The target was a YafQ family toxin from a bacterial type II toxin-antitoxin system.

Target sequence: MLTPEKSTQFKRDQRKAEKQGKDFAKLRDVIKLLLEEKPLPQKCVDHLLSGNWKGYRDCHIENDWVLIYKIDKSQKVLLLQRLGSHAELFG

Starting nanobody, numbered sequentially along the chain: QLQLQESGPGLVKPSETLSLTCTVSGGSVSELFGLVGWIRQPPGKGLEWIGHIYNGRFTYYEPSLENRVTISVDTSKNQFSLKLSSVTAADTAVYYCAREDLFTPTEHRGQGTLVTVSS

Structure prediction before any mutation:
Amino acid sequence: MLTPEKSTQFKRDQRKAEKQGKDFAKLRDVIKLLLEEKPLPQKCVDHLLSGNWKGYRDCHIENDWVLIYKIDKSQKVLLLQRLGSHAELFG
Amino acid sequence: QLQLQESGPGLVKPSETLSLTCTVSGGSVSELFGLVGWIRQPPGKGLEWIGHIYNGRFTYYEPSLENRVTISVDTSKNQFSLKLSSVTAADTAVYYCAREDLFTPTEHRGQGTLVTVSS
């Protein structure tokens, strides 16, 4: 089981998502699987990012609600880096 | 309502170990997906994260402190603690215990306790 860590940006993203009325139960379900190192459902479209996000992964909590995360296997840490729409994270 | 209260000595001699306890009420110290831990604020400076313990079992610490810091849980007393060894004047700060929810932006923090490192 991994140890979670939230970036400063992720904490700000969580506050924004709360104001937007996002369903945090959906976020919880995805993060639980990641902490347990279990595969995500195919609908999350979990995949490795490249370029400026090298080493990070992208998965969809729902349509246009994206989690960017990284797993540091040496420290056994799940880094929760960003949370938001495609436009907010990539645009 | 979840509440956190710091306790421990306010004065610690240089080279000794700073030891604080946080008592949790209105919830469990080892709740699943909760992070409990410690932050501090040195005089005239911003908040500095010290470390967290996740699920009562898994710790991670600020890298610059990790050789000197231990965070532990006593579930029988519903408490968690901070030990910071080999203290210097730079460790003088107001120390806060805190609990974060992993999935929402909810955060609880104690009132803080001043610890002074002095001869």
């Amino acid at each position: 089981m991994l140890t979670p860590e939230k970036s400063t940006q992720f904490k700000r993203d969580q506050r924004k998502a709360e104001k937007q009325g996002k369903d945090f139960a959906k976020l919880r379900d995805v993060i639980k699987l990641l902490l347990e190192e279990k595969p995500l459902p195919q609908k999350c479209v979990d995949h490795l990012l490249s370029g400026n996000w090298k080493g990070y992964r992208d998965c969809h909590i729902e349509n246009d609600w994206v989690l960017i995360y990284k797993i540091d296997k040496s420290q056994k840490v799940l880094l929760l880096q960003r949370l938001g729409s495609h436009a907010e994270l990539f645009g | 309502q979840l509440q956190l209260q710091e306790s421990g000595p306010g004065l610690v001699k240089p080279s000794e170990t700073l030891s604080l306890t946080c008592t949790v009420s209105g919830g469990s110290v080892s709740e699943l997906f909760g992070l409990v831990g410690w932050i501090r604020q040195p005089p005239g400076k911003g908040l500095e994260w010290i470390g967290h313990i996740y699920n009562g079992r898994f710790t991670y610490y600020e890298p610059s402190l990790e050789n000197r810091v231990t965070i532990s849980v006593d579930t029988s007393k519903n408490q968690f603690s901070l030990k910071l060894s080999s203290v210097t004047a730079a460790d003088t700060a107001v120390y806060y215990c805190a609990r974060e929810d992993l999935f929402t932006p909810t955060e609880h923090r104690g009132q803080g306790t001043l610890v002074t490192v002095s001869s």

All structures and binding outcomes here were computed rather than measured, so they remain predictions, however plausible.

Step 1 made the substitution F33Y in the binder's CDR1, and it was predicted to enhance affinity. Both rings lay against target K32 and L35, a helical patch where leucine and the hydrocarbon part of lysine can accommodate an aromatic side chain. Elsewhere, binder F58 lost its contact with target T3. The added hydroxyl had no evident partner, so the contacts did not explain the gain. F33Y was carried forward as the running best.

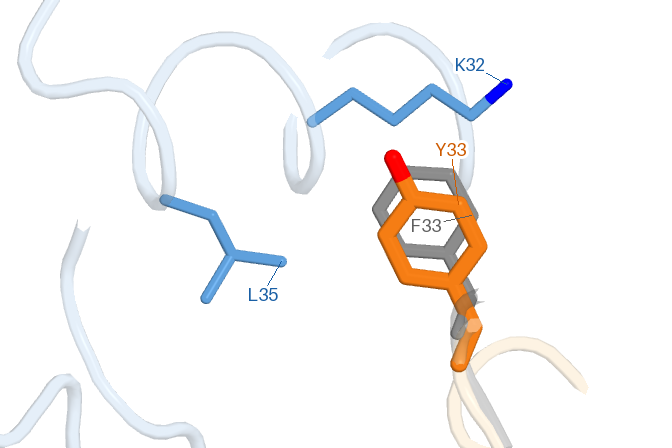
Binder F33Y is shown beside target K32 and L35, with the old side chain in gray, the new one in orange and target residues in blue. In every panel, a dashed line is a polar contact in that particular model; the text follows the consensus of the predictions, so the two can differ.

Step 2, T104Y in CDR3, left predicted binding about on par with the running best. Threonine had touched target F24 and formed a backbone hydrogen bond to target K6, whereas tyrosine kept only the F24 contact. The position appeared to have room for a large ring but drew no net benefit from it, and T104 stayed.

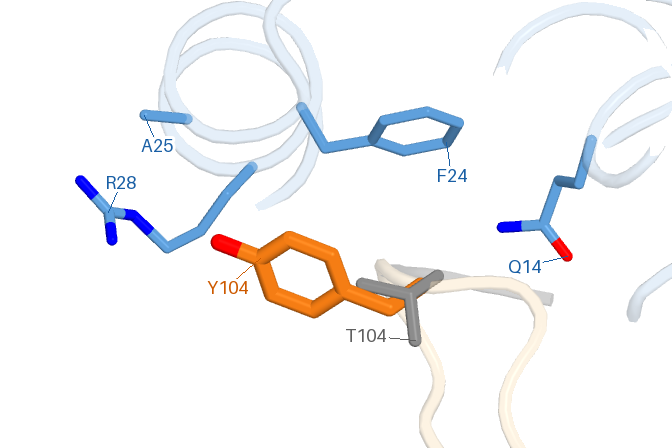
Binder T104Y is shown with target Q14, F24, A25 and R28.

Step 3 introduced G34Y in CDR1, and this variant was modelled to bind the target better than the running best. Neither residue made a lasting target contact. Binder F58 regained target T3, while binder Y60 lost target V77, binder L102 lost target I31, and binder T104 lost its backbone hydrogen bond to target K6. The benefit was presumably indirect, perhaps because replacing a flexible glycine steadied the loop. G34Y joined F33Y in the running best.

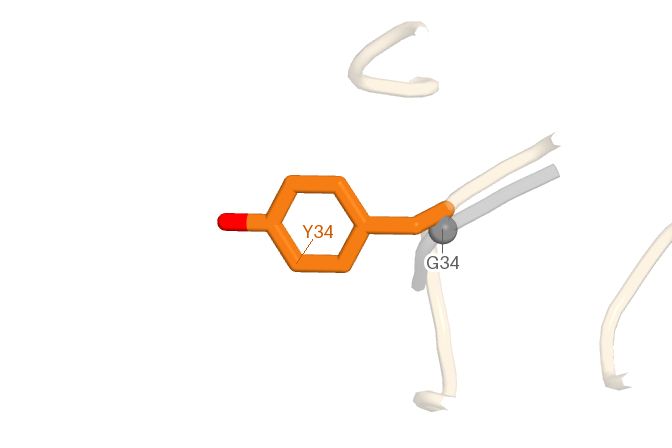
Binder G34Y is shown with no target residue near enough to be drawn.

For step 4, P105R in CDR3, binding was expected to be far weaker than the running best's. Proline had nestled against the target's helical residues Q14, R15, E18 and F24. With arginine, the binder could not be placed reliably, leaving no new contacts to interpret. Losing proline's compact shape and backbone restraint was a plausible cause, possibly aggravated by a positive charge near target R15. P105 was retained.

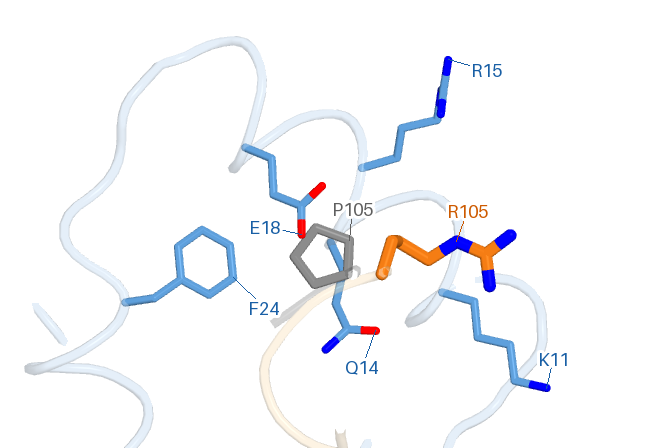
Binder P105R is shown with target K11, Q14, R15, E18 and F24.

Step 5 combined L32M and Y33W in CDR1, yielding a binder predicted to grip the target less firmly than the running best. Binder position 32 had no stable target contact as leucine or methionine, and tryptophan at 33 met target K32 and L35 as tyrosine had. The unchanged contacts offered no explanation, and the loss could not be assigned to either substitution. Neither was kept.

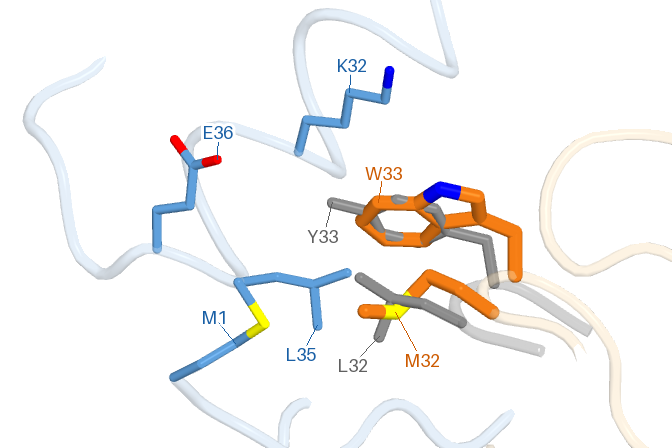
Binder L32M and Y33W are shown with target M1, K32, L35 and E36.

When P105N was introduced in step 6, the modelled complex was far weaker than that of the running best. Asparagine still touched target R15 but gave up Q14, E18 and F24. Since a small, neutral replacement had now fared badly too, arginine's size and charge could not be the whole explanation at this position. Both results suggested that the proline ring itself mattered, through its fit or its hold on the shape of CDR3. The substitution was dropped.

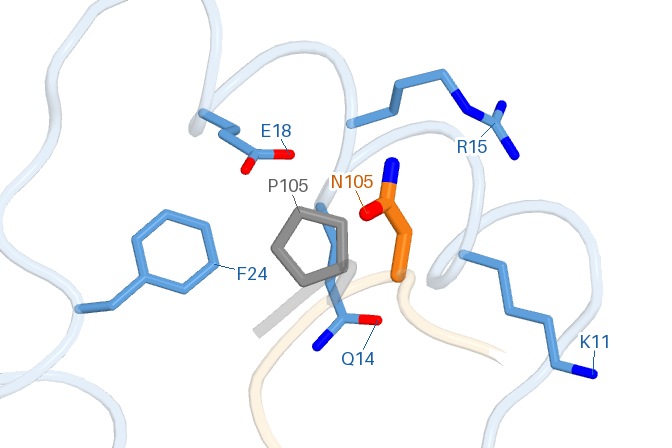
Binder P105N is shown with target K11, Q14, R15, E18 and F24.

Step 7, L32I in CDR1, was computed to be roughly neutral for affinity. Leucine had made no consistent contact with the target, and isoleucine only grazed target M1. Exchanging hydrophobic side chains of equal size at the fringe of the interface apparently mattered little, and the running best kept L32.

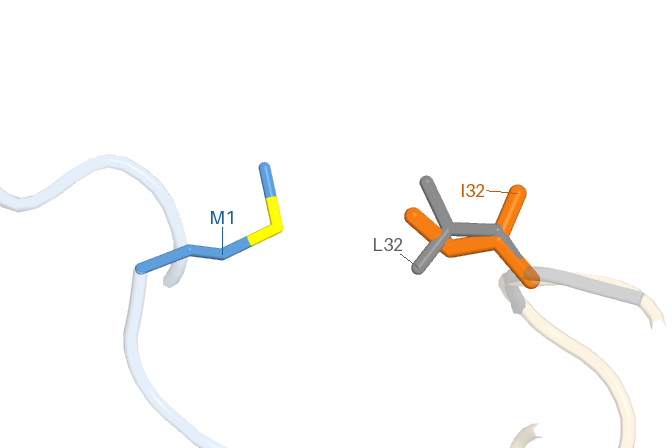
Binder L32I is shown with target M1.

Step 8 paired V36W in CDR1 with Y60F in CDR2, and the binder was predicted to be far tighter than the running best. Binder position 36 had no persistent target contact before or after. Binder Y60 had rested on target E5 alone, while F60 reached T3, E5 and V77 on the target's strands. Binder E100 also gained packing against target K6.

Removing the hydroxyl may have let the ring settle more fully on the strands, and tryptophan may have improved packing within the nanobody. Neither substitution was tried alone, so the credit belonged to the pair. Both were carried forward alongside F33Y and G34Y.

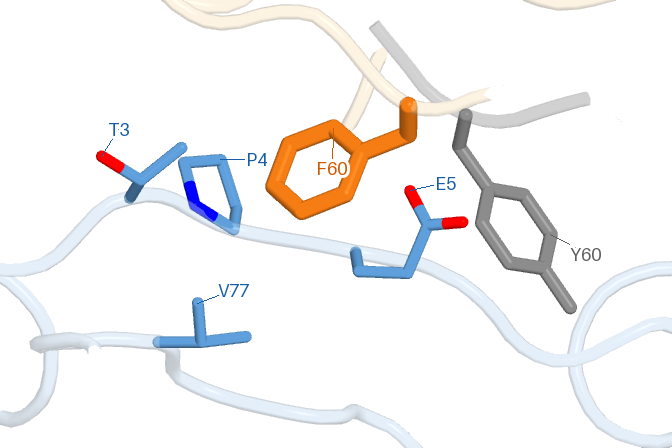
Binder Y60F is shown with target T3, P4, E5 and V77.

Step 9 tested Y54I in CDR2, and next to the new running best this variant was modelled to bind worse. Tyrosine had covered target T3 and P4, while isoleucine reached only P4. The shorter, branched side chain had neither tyrosine's flat ring nor its polar tip, and either could have mattered along this strand. Y54 remained.

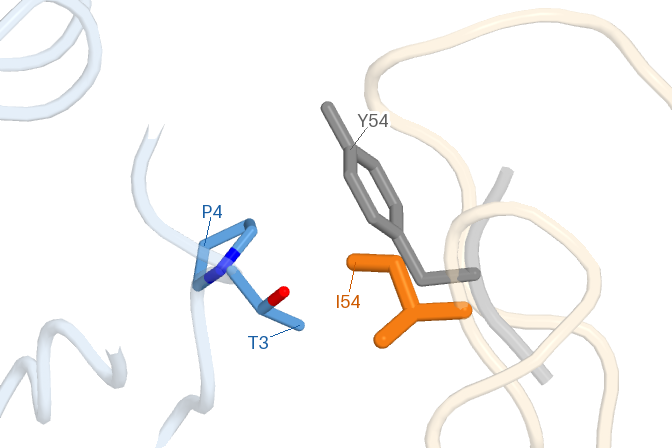
Binder Y54I is shown with target T3 and P4.

For step 10, L102A in CDR3, the expected binding was much weaker than the running best's. Leucine had lain against target P4 and K6 and made a backbone hydrogen bond to target Q14, but alanine kept only P4. Binder E100 also lost its packing and salt bridge with target K6, and a new hydrogen bond from binder Y33 to target E36 did not compensate. Leucine seemed both to fill space and to support the neighbouring charge pair, and it was retained.

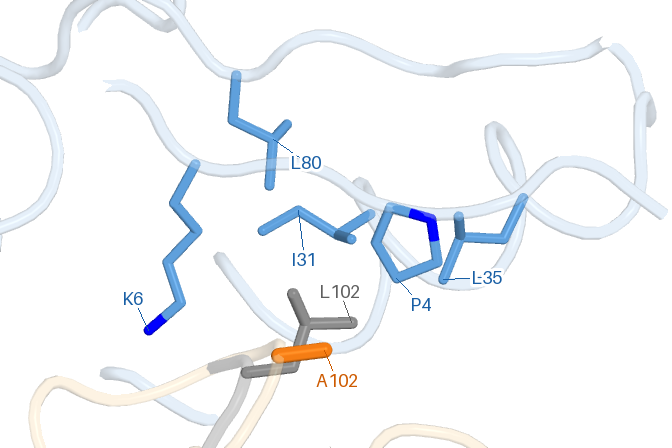
Binder L102A is shown with target P4, K6, I31, L35 and L80.

In step 11, T104S yielded a binder predicted to hold the target about as firmly as the running best. Serine kept the contact with target F24 and restored the backbone hydrogen bond to target K6. That bond had now been lost with tyrosine and gained with serine without a clear effect, suggesting that it contributed little on balance. The running best was unchanged.

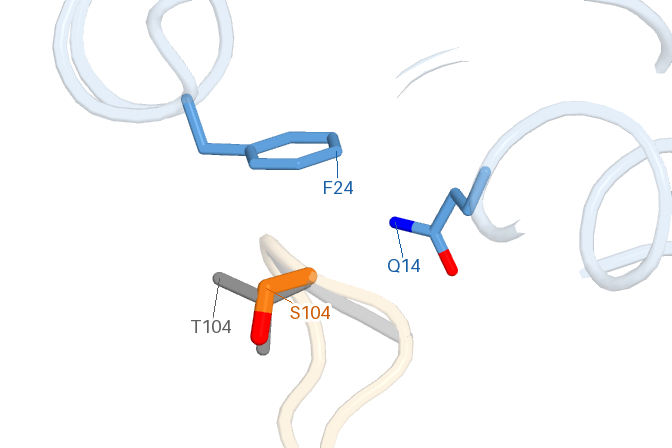
Binder T104S is shown with target Q14 and F24.

When Y33F and L102F were introduced together in step 12, the computed complex was far weaker than the running best's. Binder F33 kept target L35 but lost target K32. Binder F102 retained leucine's contacts and added target E5, I31 and L80, plus a backbone hydrogen bond to target K6. The binder's own L35 now touched target K6, and binder F103 reached target L35.

Despite this broader contact, binder E100 lost its packing and salt bridge with target K6, just as with L102A. Leucine may have been the size that best preserved that pairing. However, Y33F also undid an earlier favourable substitution, so the loss could not be attributed to L102F alone. Neither was kept.

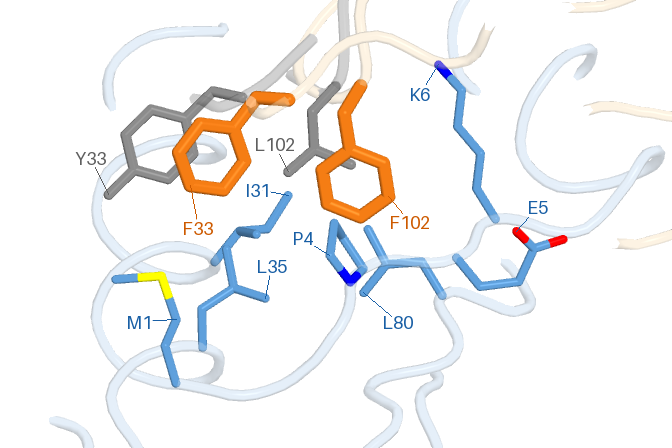
Binder Y33F and L102F are shown with target M1, P4, E5, K6, I31, L35 and L80.

Step 13, E100V with P105V in CDR3, was predicted to reduce affinity greatly. Binder E100 had packed against and formed salt bridges with target K6 and K11, while binder P105 had met target Q14, R15, E18 and F24. The variant gave no trustworthy bound arrangement. It removed both a complementary negative charge and the proline ring, and their shares of the loss could not be separated. Both substitutions were discarded.

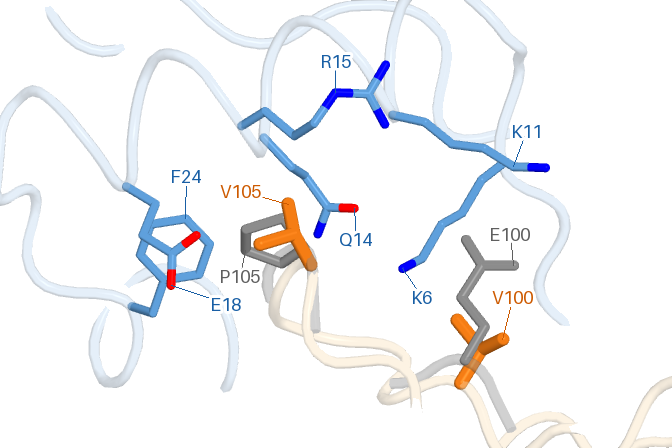
Binder E100V and P105V are shown with target K6, K11, Q14, R15, E18 and F24.

Step 14, Y33Q in CDR1, left the binder far looser than the running best in the prediction. Tyrosine had leaned on target K32 and L35, whereas glutamine found no steady partner. A flexible polar side chain was probably a poor replacement for a ring on this helical patch. Y33 stayed.

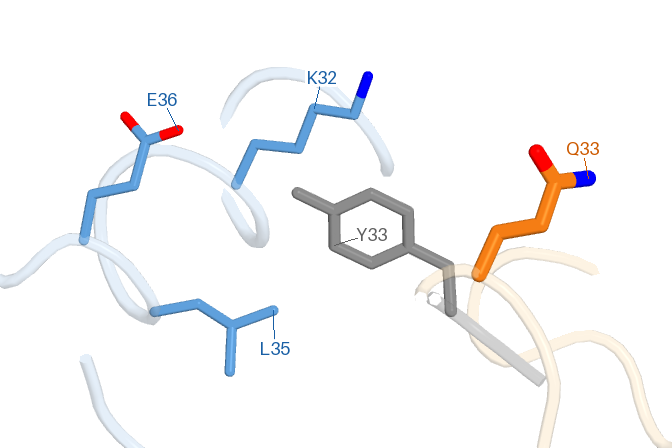
Binder Y33Q is shown with target K32, L35 and E36.

Step 15 made Y54F in CDR2, and the variant was modelled to bind worse than the running best. Phenylalanine touched target T3 and P4 just as tyrosine had, so the contacts did not account for the difference. Together with Y54I, the result suggested some role for the hydroxyl, although no hydrogen bond from it to the target was seen. Y54 was kept.

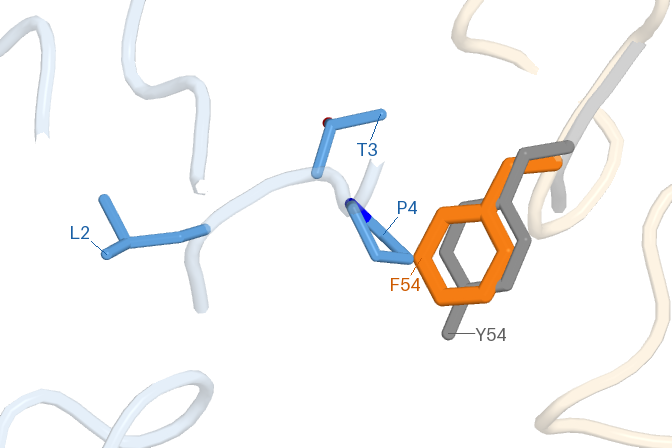
Binder Y54F is shown with target L2, T3 and P4.

For step 16, Y54N in CDR2 with F103T in CDR3, binding was expected to be far weaker than the running best's. Binder N54 kept target T3 and traded packing on target P4 for hydrogen bonds to the P4 backbone and to target E5. Binder T103 retained the backbone hydrogen bond to target Q14 and contact with target R28 and I31, but lost target K32. Elsewhere, binder L102 gained target L80 and binder F60 lost target T3. The new polar bonds apparently could not repay the lost aromatic surface, though neither substitution was isolated. Both were dropped.

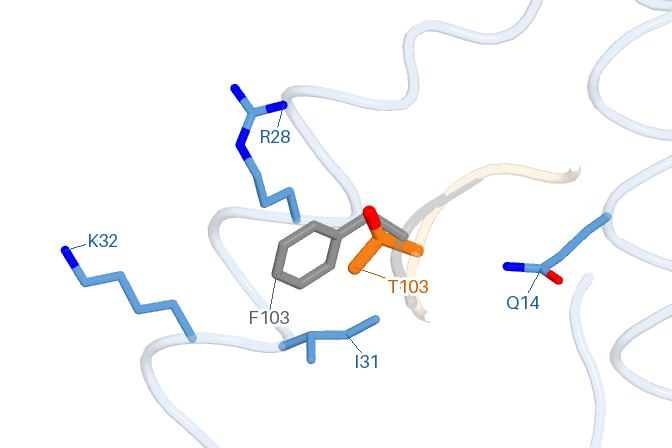
Binder F103T is shown with target Q14, R28, I31 and K32.

The best design overall came from step 8 and carried F33Y, G34Y, V36W and Y60F. It was predicted to bind far better than the starting nanobody, with a confidently modelled interface.

Final sequence: QLQLQESGPGLVKPSETLSLTCTVSGGSVSELYYLWGWIRQPPGKGLEWIGHIYNGRFTFYEPSLENRVTISVDTSKNQFSLKLSSVTAADTAVYYCAREDLFTPTEHRGQGTLVTVSS

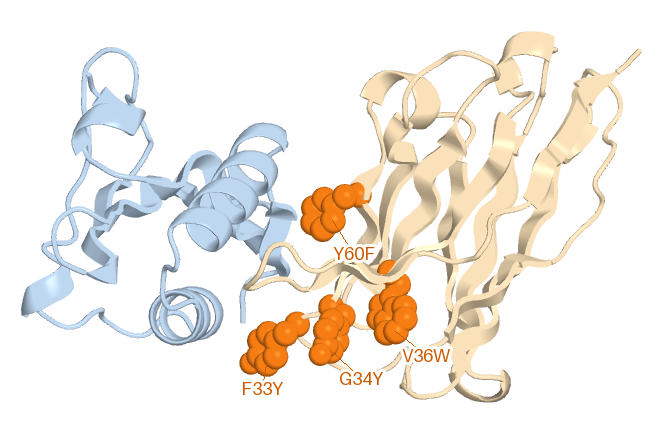
The whole final complex is shown with the target in pale blue, the binder in pale orange and side chains that differ from the start as orange spheres.

The predictions favoured a binder whose CDR3 spanned the target's strands and helices. That meant an acidic E100 facing target K6 and K11, a medium-sized hydrophobic L102 against target P4 and K6, an aromatic F103 against target R28, I31 and K32, and a compact, rigid P105 against target Q14, R15, E18 and F24. Backbone hydrogen bonds linked binder D101 to target K6, and binder L102 and F103 to target Q14. The evidence was strongest for L102 and P105, since E100 and F103 were changed only in pairs.

Around that loop, the predictions favoured aromatic binder residues: tyrosine at 33 against target K32 and L35, tyrosine at 54 against target T3 and P4, and phenylalanine at 60, accompanied by W36, against target T3, E5 and V77. Binder Y34 helped without a lasting target contact. Binder H52 hydrogen-bonded to target E5 and binder F58 touched target T3, but neither was varied. Binder position 104 tolerated serine or tyrosine, and position 32 tolerated isoleucine.

The predictions argued against replacing binder P105 or Y54, shrinking L102, or trading interface rings for small or flexible polar side chains. They also suggested caution with extra packing that came at the expense of the salt bridge between binder E100 and target K6.